The target is a bacterial esterase.

Target sequence: MVEPLDEREVTALDEELSAIKAGCKRRFAYVALIVKDWNQELAPWVAPPVYGKVPFGNGAAETLRVIEDGVIPEMKKRFESLKGADVVIGGYSLAGLFALWCAYESPMFSGVAAASPSVWYPRWMDYAGHRKPNARRVYLSLGDAEAKTKHPVMATVADNITALYDLLKRCPDVRSFLEWNEGGHFREPALRTARAFVWAVGW

Starting antibody Fv, with VH and VL each numbered sequentially: VH: EVQLQQSGTVLARPGTSVKMSCKASGYSTKFTTIHWVKQRPGQGLEWIGSIILYNGKTNYKQKFKGKAKLTAVTSASTAYMEVNSLTNEDSAVYYCTRLNSLALLQYWGQGTLVTVSA VL: DIQMTQTTSSLSASLGDRVTIGCRASQDLEIFLNWYQQKPDGAVRLLIYYAEFLQSGVPSRFSGSGSGTHFSLTISNLEQEDIGTYFCHQLGGGLSTFGSGTKLEIK

Predicted starting complex, target first:
Amino acid sequence: MVEPLDEREVTALDEELSAIKAGCKRRFAYVALIVKDWNQELAPWVAPPVYGKVPFGNGAAETLRVIEDGVIPEMKKRFESLKGADVVIGGYSLAGLFALWCAYESPMFSGVAAASPSVWYPRWMDYAGHRKPNARRVYLSLGDAEAKTKHPVMATVADNITALYDLLKRCPDVRSFLEWNEGGHFREPALRTARAFVWAVGW
Amino acid sequence: EVQLQQSGTVLARPGTSVKMSCKASGYSTKFTTIHWVKQRPGQGLEWIGSIILYNGKTNYKQKFKGKAKLTAVTSASTAYMEVNSLTNEDSAVYYCTRLNSLALLQYWGQGTLVTVSA
Amino acid sequence: DIQMTQTTSSLSASLGDRVTIGCRASQDLEIFLNWYQQKPDGAVRLLIYYAEFLQSGVPSRFSGSGSGTHFSLTISNLEQEDIGTYFCHQLGGGLSTFGSGTKLEIK
Repeated sequence: MVEPLDEREVTALDEELSAIKAGCKRRFAYVALIVKDWNQELAPWVAPPVYGKVPFGNGAAETLRVIEDGVIPEMKKRFESLKGADVVIGGYSLAGLFALWCAYESPMFSGVAAASPSVWYPRWMDYAGHRKPNARRVYLSLGDAEAKTKHPVMATVADNITALYDLLKRCPDVRSFLEWNEGGHFREPALRTARAFVWAVGW
Repeated sequence: EVQLQQSGTVLARPGTSVKMSCKASGYSTKFTTIHWVKQRPGQGLEWIGSIILYNGKTNYKQKFKGKAKLTAVTSASTAYMEVNSLTNEDSAVYYCTRLNSLALLQYWGQGTLVTVSA
Repeated sequence: DIQMTQTTSSLSASLGDRVTIGCRASQDLEIFLNWYQQKPDGAVRLLIYYAEFLQSGVPSRFSGSGSGTHFSLTISNLEQEDIGTYFCHQLGGGLSTFGSGTKLEIK
């Protein structure tokens, strides 16, 4: 399991890992990829800011390259039991979008754990609507109040995730699931993400 | 290039209906939202409602509920608006407009002139 | 429904002037107010989005400011091509509202 986190999310990592262990029947390794510039390193292409004045960058390709060429090969080199293991990528919010994007760009990932993913991201639906993911399992979740926002772009998130799920259901080689959670974007991100990983690993 | 092509001028009698079209072309039409705007002669822009082309989901200004009906044919990238029970107050130019990726009404059709007269 | 008021319905100014057009919203919009120009031929274009950001291809003599319920559009160094009607606009909760409009004429 690979998940991008910022430094502030590390404090909730024990809660997330405990919830994954409680629900996952498979043996797993977990890698937290600490990102320093959230909006740059996880965004697939530039976009205007949604909060404040910090725009989104286009660093997702470099972050994916680090995972493909650095993180995963080093883990497989160090631990013989990981050779041939399935790789699942996941995350919350923009990291959830990054995880989805990785599965469209790379065949490395067998599963995607996208919890409350930022599918409102400019041009995301056009990108996903013309492509199929390489992953065989895709989990999506969203809080049922997340579309209640004054931001007109972010207010599209519920319509977009529903459309994305419909697209994924039409892919015969992809098993997908959409779960609705109670509340807004900031409710229980660690537990929501853990739930996504448990499903995406399969069993 | 994004374009919106609207149907032509309509002359109609009071009490009848009119159905006009808006065809979206260019990049990324499948998931776009089409908005409709009314403008009477010498008056401002008045929003009517919107429709998502992919699934036909609509929103209406309260004033236009039951008066205007929005539909879409996704495979043709075309939205339609039907205005019923026409009166002189329905004589206007009707624009369709399309959101850009920032949820802004950036792309506008040329307008459809509807004239209602006895 | 949100109401959008432009108290000045018509404005006459000279070439090179600086003009300011106001817009008041009945509810707090934060920054999510836009400005549109309608040319005399009926063509509509986006000028300013999210209160202050200039749309691509719009001359830098156009600027926007404000937040909450009070917003303004400023045109510095007025040119002949700036003739038209200016509308403020919001889109929120799946519903949209245009302001009443301000017609700009050049003496």

All structures and binding outcomes here were predicted from computer models, and none was measured.

The first mutant was VH Tyr54Phe + VL Glu30Tyr. VH Tyr54 had rested against the target's Ala163 and hydrogen-bonded to Asp166, while VL Glu30 lay along target Lys150. Predicted affinity fell far below that of the starting design, which remained the running best. No reliable binding pose emerged. Phenylalanine lacks the hydroxyl for that hydrogen bond, and tyrosine removed a negative charge beside a lysine, so either mutation could have been responsible.

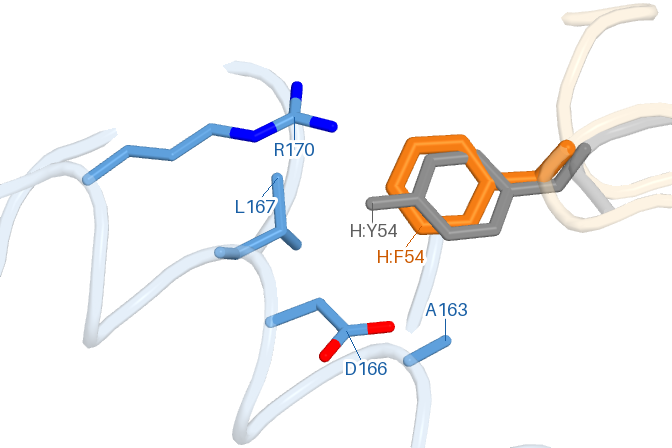
VH Tyr54Phe near target Ala163, Asp166, Leu167 and Arg170, with the old side chain gray, the new one orange and target residues blue. Here and below, any dashes link polar atoms that lie close in one sampled model; the description keeps to bonds found in a majority of the models.

Next came VH Leu102Gln + VH Ala103Arg + VL Phe32Arg. The original residues had touched, respectively, the target's Pro48, its Pro152 and Val153, and its Lys150, His151 and Pro152. For this variant, modelled binding deteriorated sharply, and the complex could not be placed with confidence. Polar and charged side chains probably suited these proline-rich surfaces poorly, particularly with the target's positive Lys150 nearby.

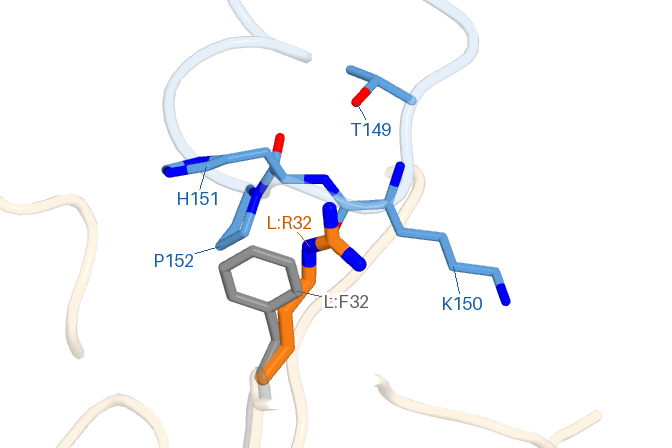
VL Phe32Arg, overlaid on the earlier design's pose, with target Thr149, Lys150, His151 and Pro152.

VL Glu52Asn + VL Leu91Phe altered residues that had only grazed the target, at Lys53 and Pro152 respectively. Predicted binding strength was far lower than for the running best, with no dependable pose. Such faint contacts did not explain so large a loss.

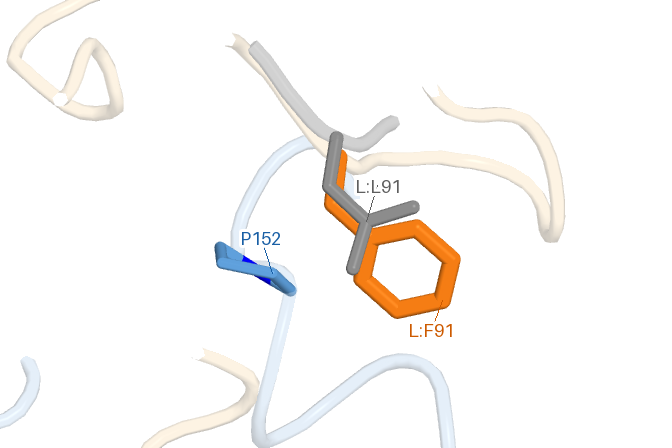
VL Leu91Phe beside target Pro152.

VL Phe32Tyr added a hydroxyl to the ring lying against the target's Lys150, His151 and Pro152. Predicted affinity improved, and this mutant became the running best. The tyrosine kept the same partners, and elsewhere VH Tyr27 came into contact with target Asp126. Retaining the ring presumably preserved the fit, but the hydroxyl showed no new hydrogen bond to account for the gain.

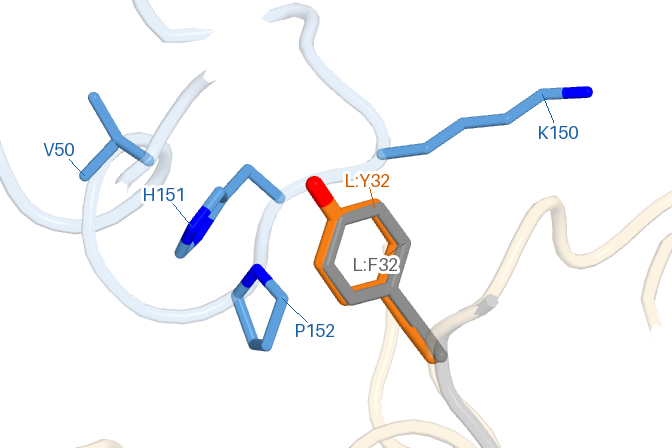
VL Phe32Tyr with target Val50, Lys150, His151 and Pro152.

VH Phe31Gln + VL Tyr50Leu replaced two aromatic residues. VH Phe31 had nestled among the target's Met125, Gly129, Ala163 and Leu167, and VL Tyr50 had covered target His151 and Pro152. Binding to the target was predicted to weaken greatly, and the pose was uncertain. Glutamine was probably a poor match for a nonpolar patch, while leucine offered no flat face to the histidine and proline rings.

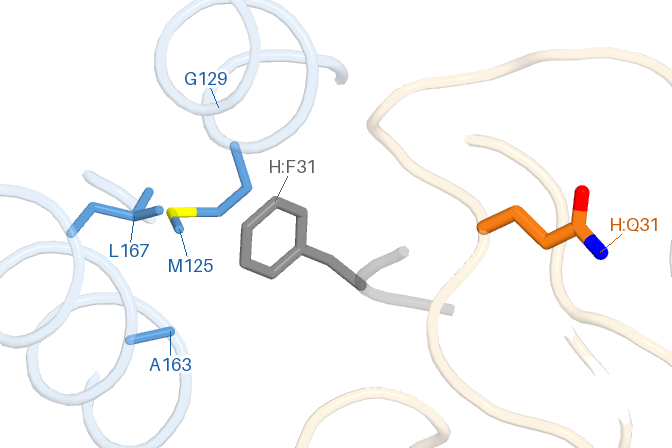
VH Phe31Gln, overlaid on the earlier design's pose, with target Met125, Gly129, Ala163 and Leu167.

VH Ala103Leu + VL Tyr32Trp enlarged residues that met the same target loop, the alanine at Pro152 and Val153 and the tyrosine from Lys150 to Pro152. Computed binding strength was well below that of the running best, and no convincing complex formed. Both replacements were largely nonpolar, so crowding around the target's Pro152 was a plausible cause.

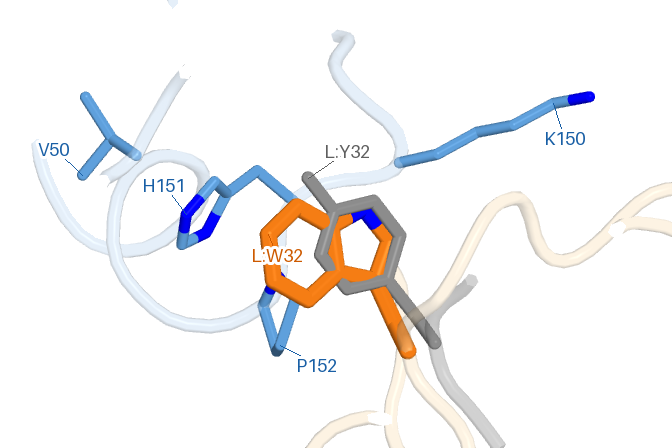
VL Tyr32Trp with target Val50, Lys150, His151 and Pro152.

The next mutant was VH Tyr27Leu + VH Tyr54Lys + VL Asp28Trp. VH Tyr27 had touched target Asp126, and VH Tyr54 had contacted Ala163 and hydrogen-bonded to Asp166. VL Asp28 had held target Lys150 through a salt bridge and a backbone hydrogen bond. Predicted affinity diminished steeply, leaving no trustworthy pose. Tryptophan could not form the salt bridge, and any attraction between the new lysine and target Asp166 apparently failed to offset the combined losses.

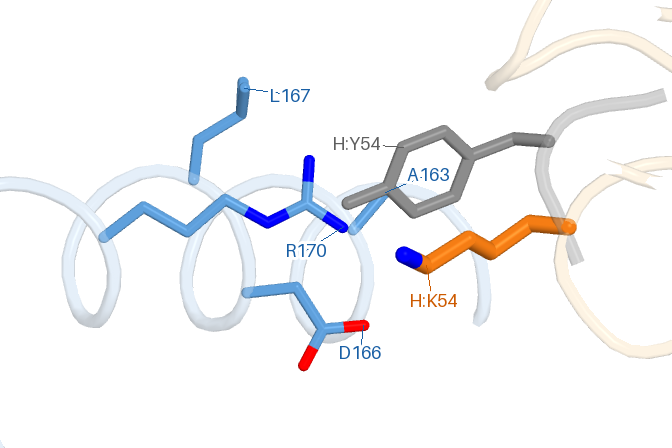
VH Tyr54Lys with target Ala163, Asp166, Leu167 and Arg170.

VH Tyr54Leu + VH Lys57Gln changed the tyrosine bonded to target Asp166 and the lysine that formed a salt bridge with target Asp159. For this variant, predicted binding deteriorated severely, and its placement was unresolved. Leucine has no hydrogen-bonding side chain and glutamine no charge, so the hold on both aspartates of this target helix was probably loosened.

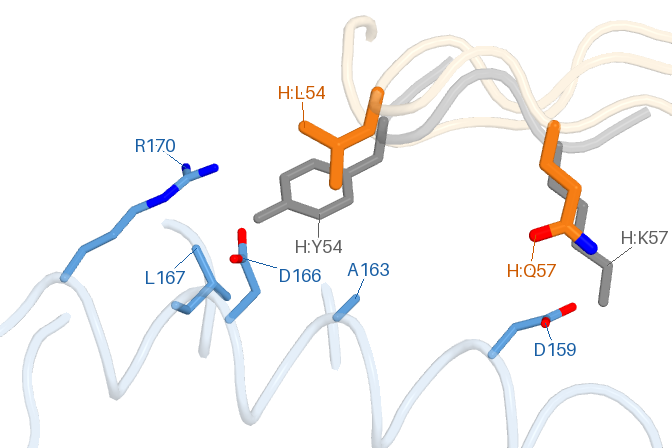
VH Tyr54Leu + VH Lys57Gln, overlaid on the earlier design's pose, with target Asp159, Ala163, Asp166, Leu167 and Arg170.

VH Tyr54Glu + VL Tyr32Ser exchanged the rings facing the target's Ala163 and Asp166 and its Lys150 to Pro152 segment. Modelled binding strength was much lower than for the running best, with no reliable pose. Glutamate may have been repelled by target Asp166, and serine was probably too small to cover the loop.

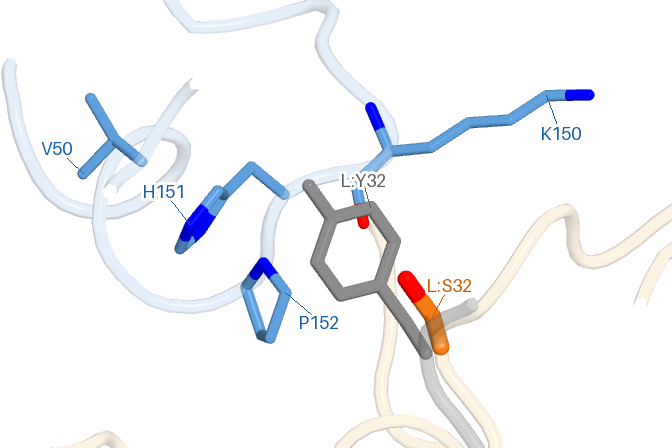
VL Tyr32Ser, overlaid on the earlier design's pose, with target Val50, Lys150, His151 and Pro152.

VH Lys57Tyr changed only the lysine paired with target Asp159. Predicted affinity dropped far below the running best, and the pose could not be established. This single mutation isolated the position's importance. Like the earlier glutamine, tyrosine is uncharged, which suggested that the salt bridge mattered.

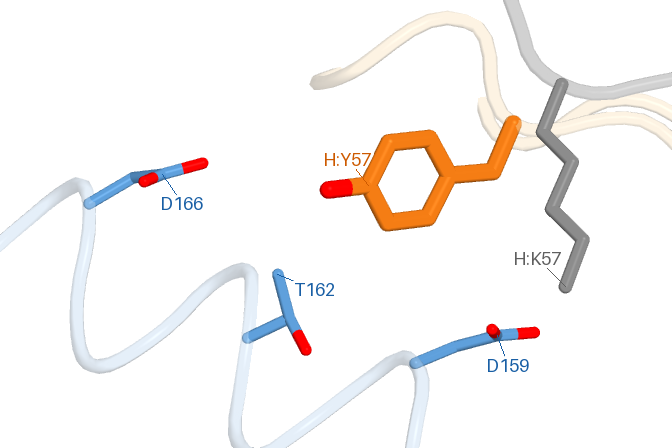
VH Lys57Tyr with target Asp159, Thr162 and Asp166.

In VH Ile52Tyr + VL Gly93Tyr, the isoleucine had leaned against target Asp159, whereas the glycine had made no lasting contact. Binding to the target was predicted to improve, and both mutations entered the running best. VH Tyr52 kept its contact with Asp159 and hydrogen-bonded to target Asn160. VL Tyr93 spread over target Lys148, Thr149 and Lys150, with a hydrogen bond between its backbone and that of Thr149. Elsewhere, VH Lys30 no longer sat near the like-charged target Arg170, and VL Tyr50 lost touch with His151. Added surface and hydrogen bonding probably helped, though neither tyrosine could be credited alone.

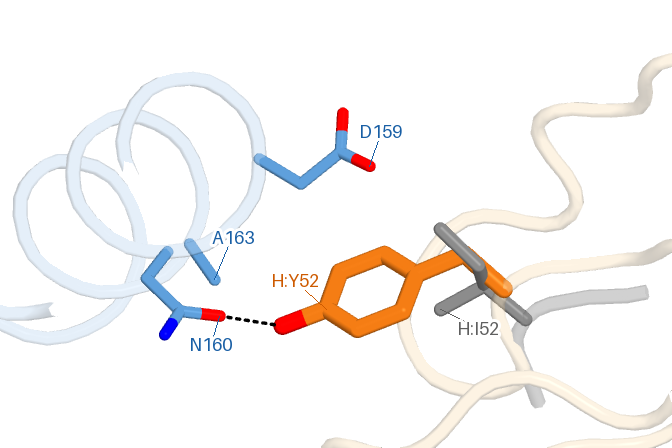
VH Ile52Tyr with target Asp159, Asn160 and Ala163.

VH Phe31Met + VL Tyr32Asn + VL Tyr93Glu replaced the rings on the target's Met125 and Leu167 patch, its Lys150 to Pro152 segment and its Lys148 to Lys150 segment, respectively. Binding strength was predicted to be far lower than for the running best, and no credible pose was found. Although methionine is nonpolar and glutamate can pair with lysine, these properties apparently did not make up for the lost aromatic surface.

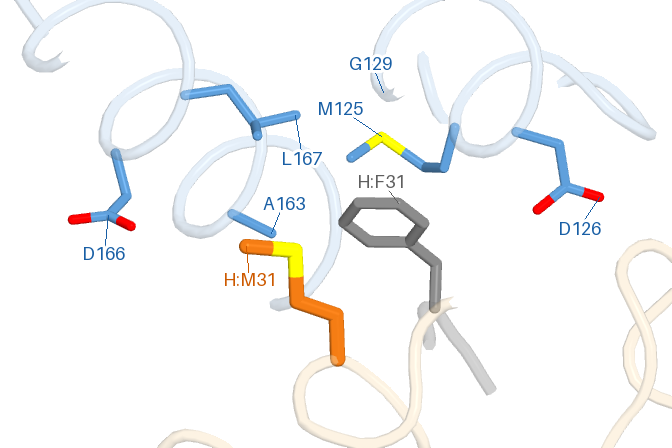
VH Phe31Met with target Met125, Asp126, Gly129, Ala163, Asp166 and Leu167.

VH Phe31Leu + VH Tyr52Gln + VL Glu30Met changed the ring in that same nonpolar patch, the tyrosine bonded to target Asn160, and the glutamate beside target Lys150. Computed affinity diminished greatly, without a well-defined pose. Leucine may have underfilled the patch, glutamine may have missed Asn160, or the lost negative charge may have mattered.

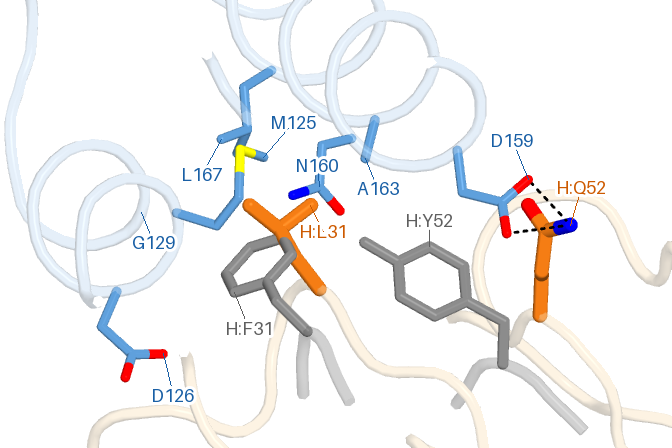
VH Phe31Leu + VH Tyr52Gln with target Met125, Gly129, Asp159, Asn160, Ala163 and Leu167.

VH Ser101Glu + VL Gly92Ile lengthened two small residues. The serine had touched target Pro122, and the glycine had just brushed target Thr149 and Lys150. For this variant, modelled binding improved, making it the running best. VH Glu101 stayed against Pro122 and reached target Arg123 to form a salt bridge, while VL Ile92 settled against Lys150. Together, the charge pair and added packing seemed to outweigh the loss of the backbone hydrogen bond between VL Tyr93 and target Thr149.

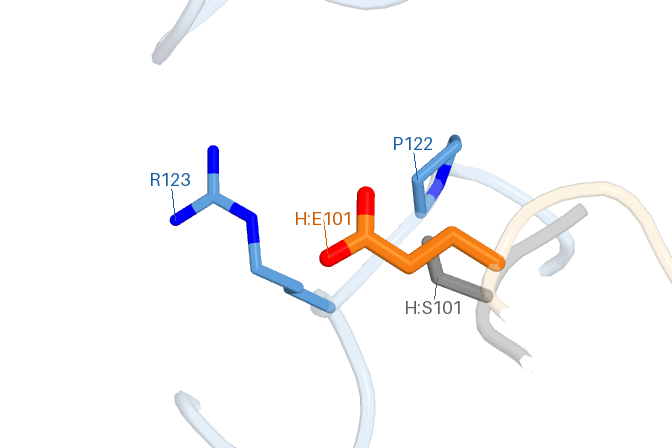
VH Ser101Glu with target Pro122 and Arg123.

VH Tyr52Asp + VL Tyr50His replaced the tyrosine contacting target Asp159 and Asn160 and the one resting on target Pro152. Predicted binding strength was far below the running best, and the pose was unreliable. The new aspartate may have been repelled by target Asp159, while histidine offered the proline a smaller, more polar ring.

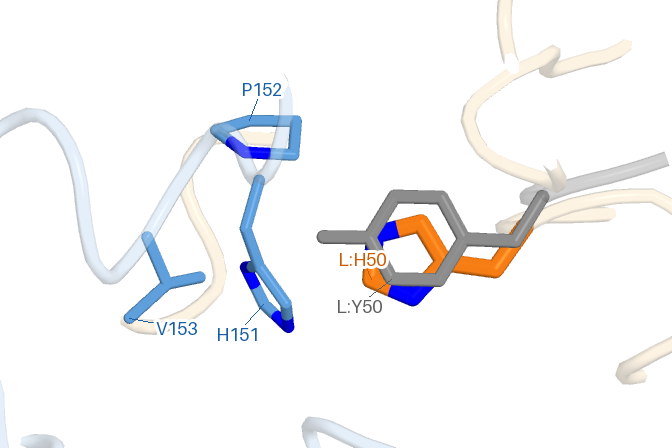
VL Tyr50His with target His151, Pro152 and Val153.

In VH Ser28Tyr + VH Asn55Ser + VL Ile31Glu, only the original serine had steadily touched the target, at Asp126. Predicted affinity improved over the running best, and all three mutations were kept. None of the new residues made a persistent contact, but VH Tyr27 and VH Thr29 now hydrogen-bonded to target Asp126. The benefit may therefore have come indirectly, through a small adjustment of CDR-H1, and could not be assigned to one mutation.

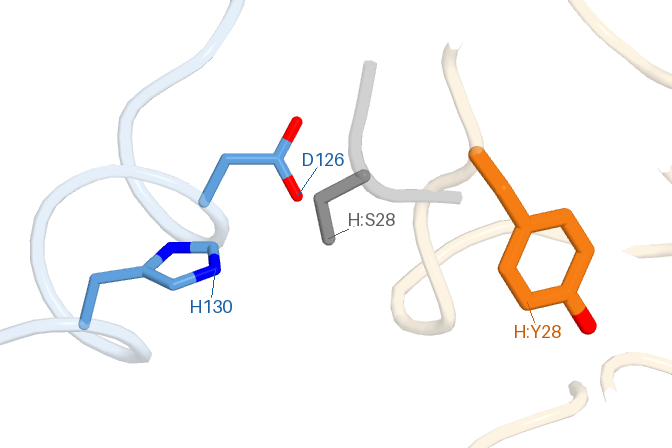
VH Ser28Tyr with target Asp126 and His130.

This mutant was the best overall, with a confidently modelled interface and far stronger predicted binding than the start. It carried VH Ser28Tyr + Ile52Tyr + Asn55Ser + Ser101Glu and VL Ile31Glu + Phe32Tyr + Gly92Ile + Gly93Tyr.

Final sequence: VH: EVQLQQSGTVLARPGTSVKMSCKASGYYTKFTTIHWVKQRPGQGLEWIGSIYLYSGKTNYKQKFKGKAKLTAVTSASTAYMEVNSLTNEDSAVYYCTRLNELALLQYWGQGTLVTVSA VL: DIQMTQTTSSLSASLGDRVTIGCRASQDLEEYLNWYQQKPDGAVRLLIYYAEFLQSGVPSRFSGSGSGTHFSLTISNLEQEDIGTYFCHQLIYGLSTFGSGTKLEIK

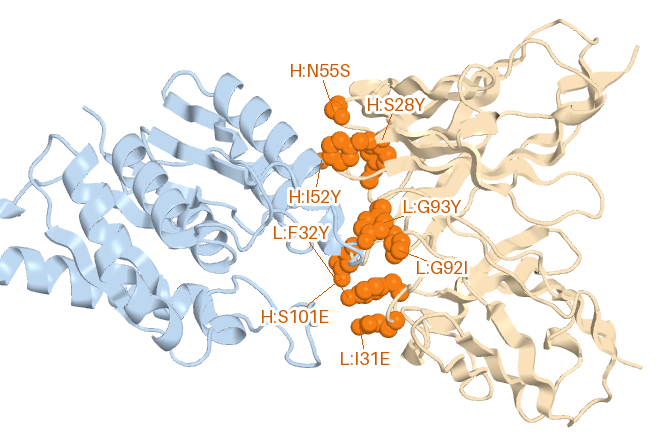
The whole final complex, with the target pale blue, the binder pale orange and side chains that differ from the start as orange spheres.

Against the target's helices, the predictions favored phenylalanine at VH 31 for the nonpolar patch around Met125 and Leu167, surrounded by polar partners. These were tyrosines at VH 52 and 54 for Asn160 and Asp166, lysine at VH 57 for Asp159, and hydrogen-bonding residues at VH 27 and 29 for Asp126.

Against the target's loops, they favored glutamate at VH 101 for Arg123, leucine at VH 102 for Pro48, and a small alanine at VH 103 beside Pro152 and Val153. The target's Lys148 to Pro152 stretch was best served by tyrosines at VL 32, 50 and 93, with acidic residues at VL 28 and 30 and isoleucine at VL 92 around Lys150.

The predictions argued against giving up these rings or salt bridges, crowding target Pro152, and placing acidic side chains beside the target's aspartates. Only VL Phe32Tyr and VH Lys57Tyr were tested alone, so the other preferences rested on combined mutations and modelled contacts. Overall, the favored designs kept the existing aromatic and charged contacts and added new ones around them.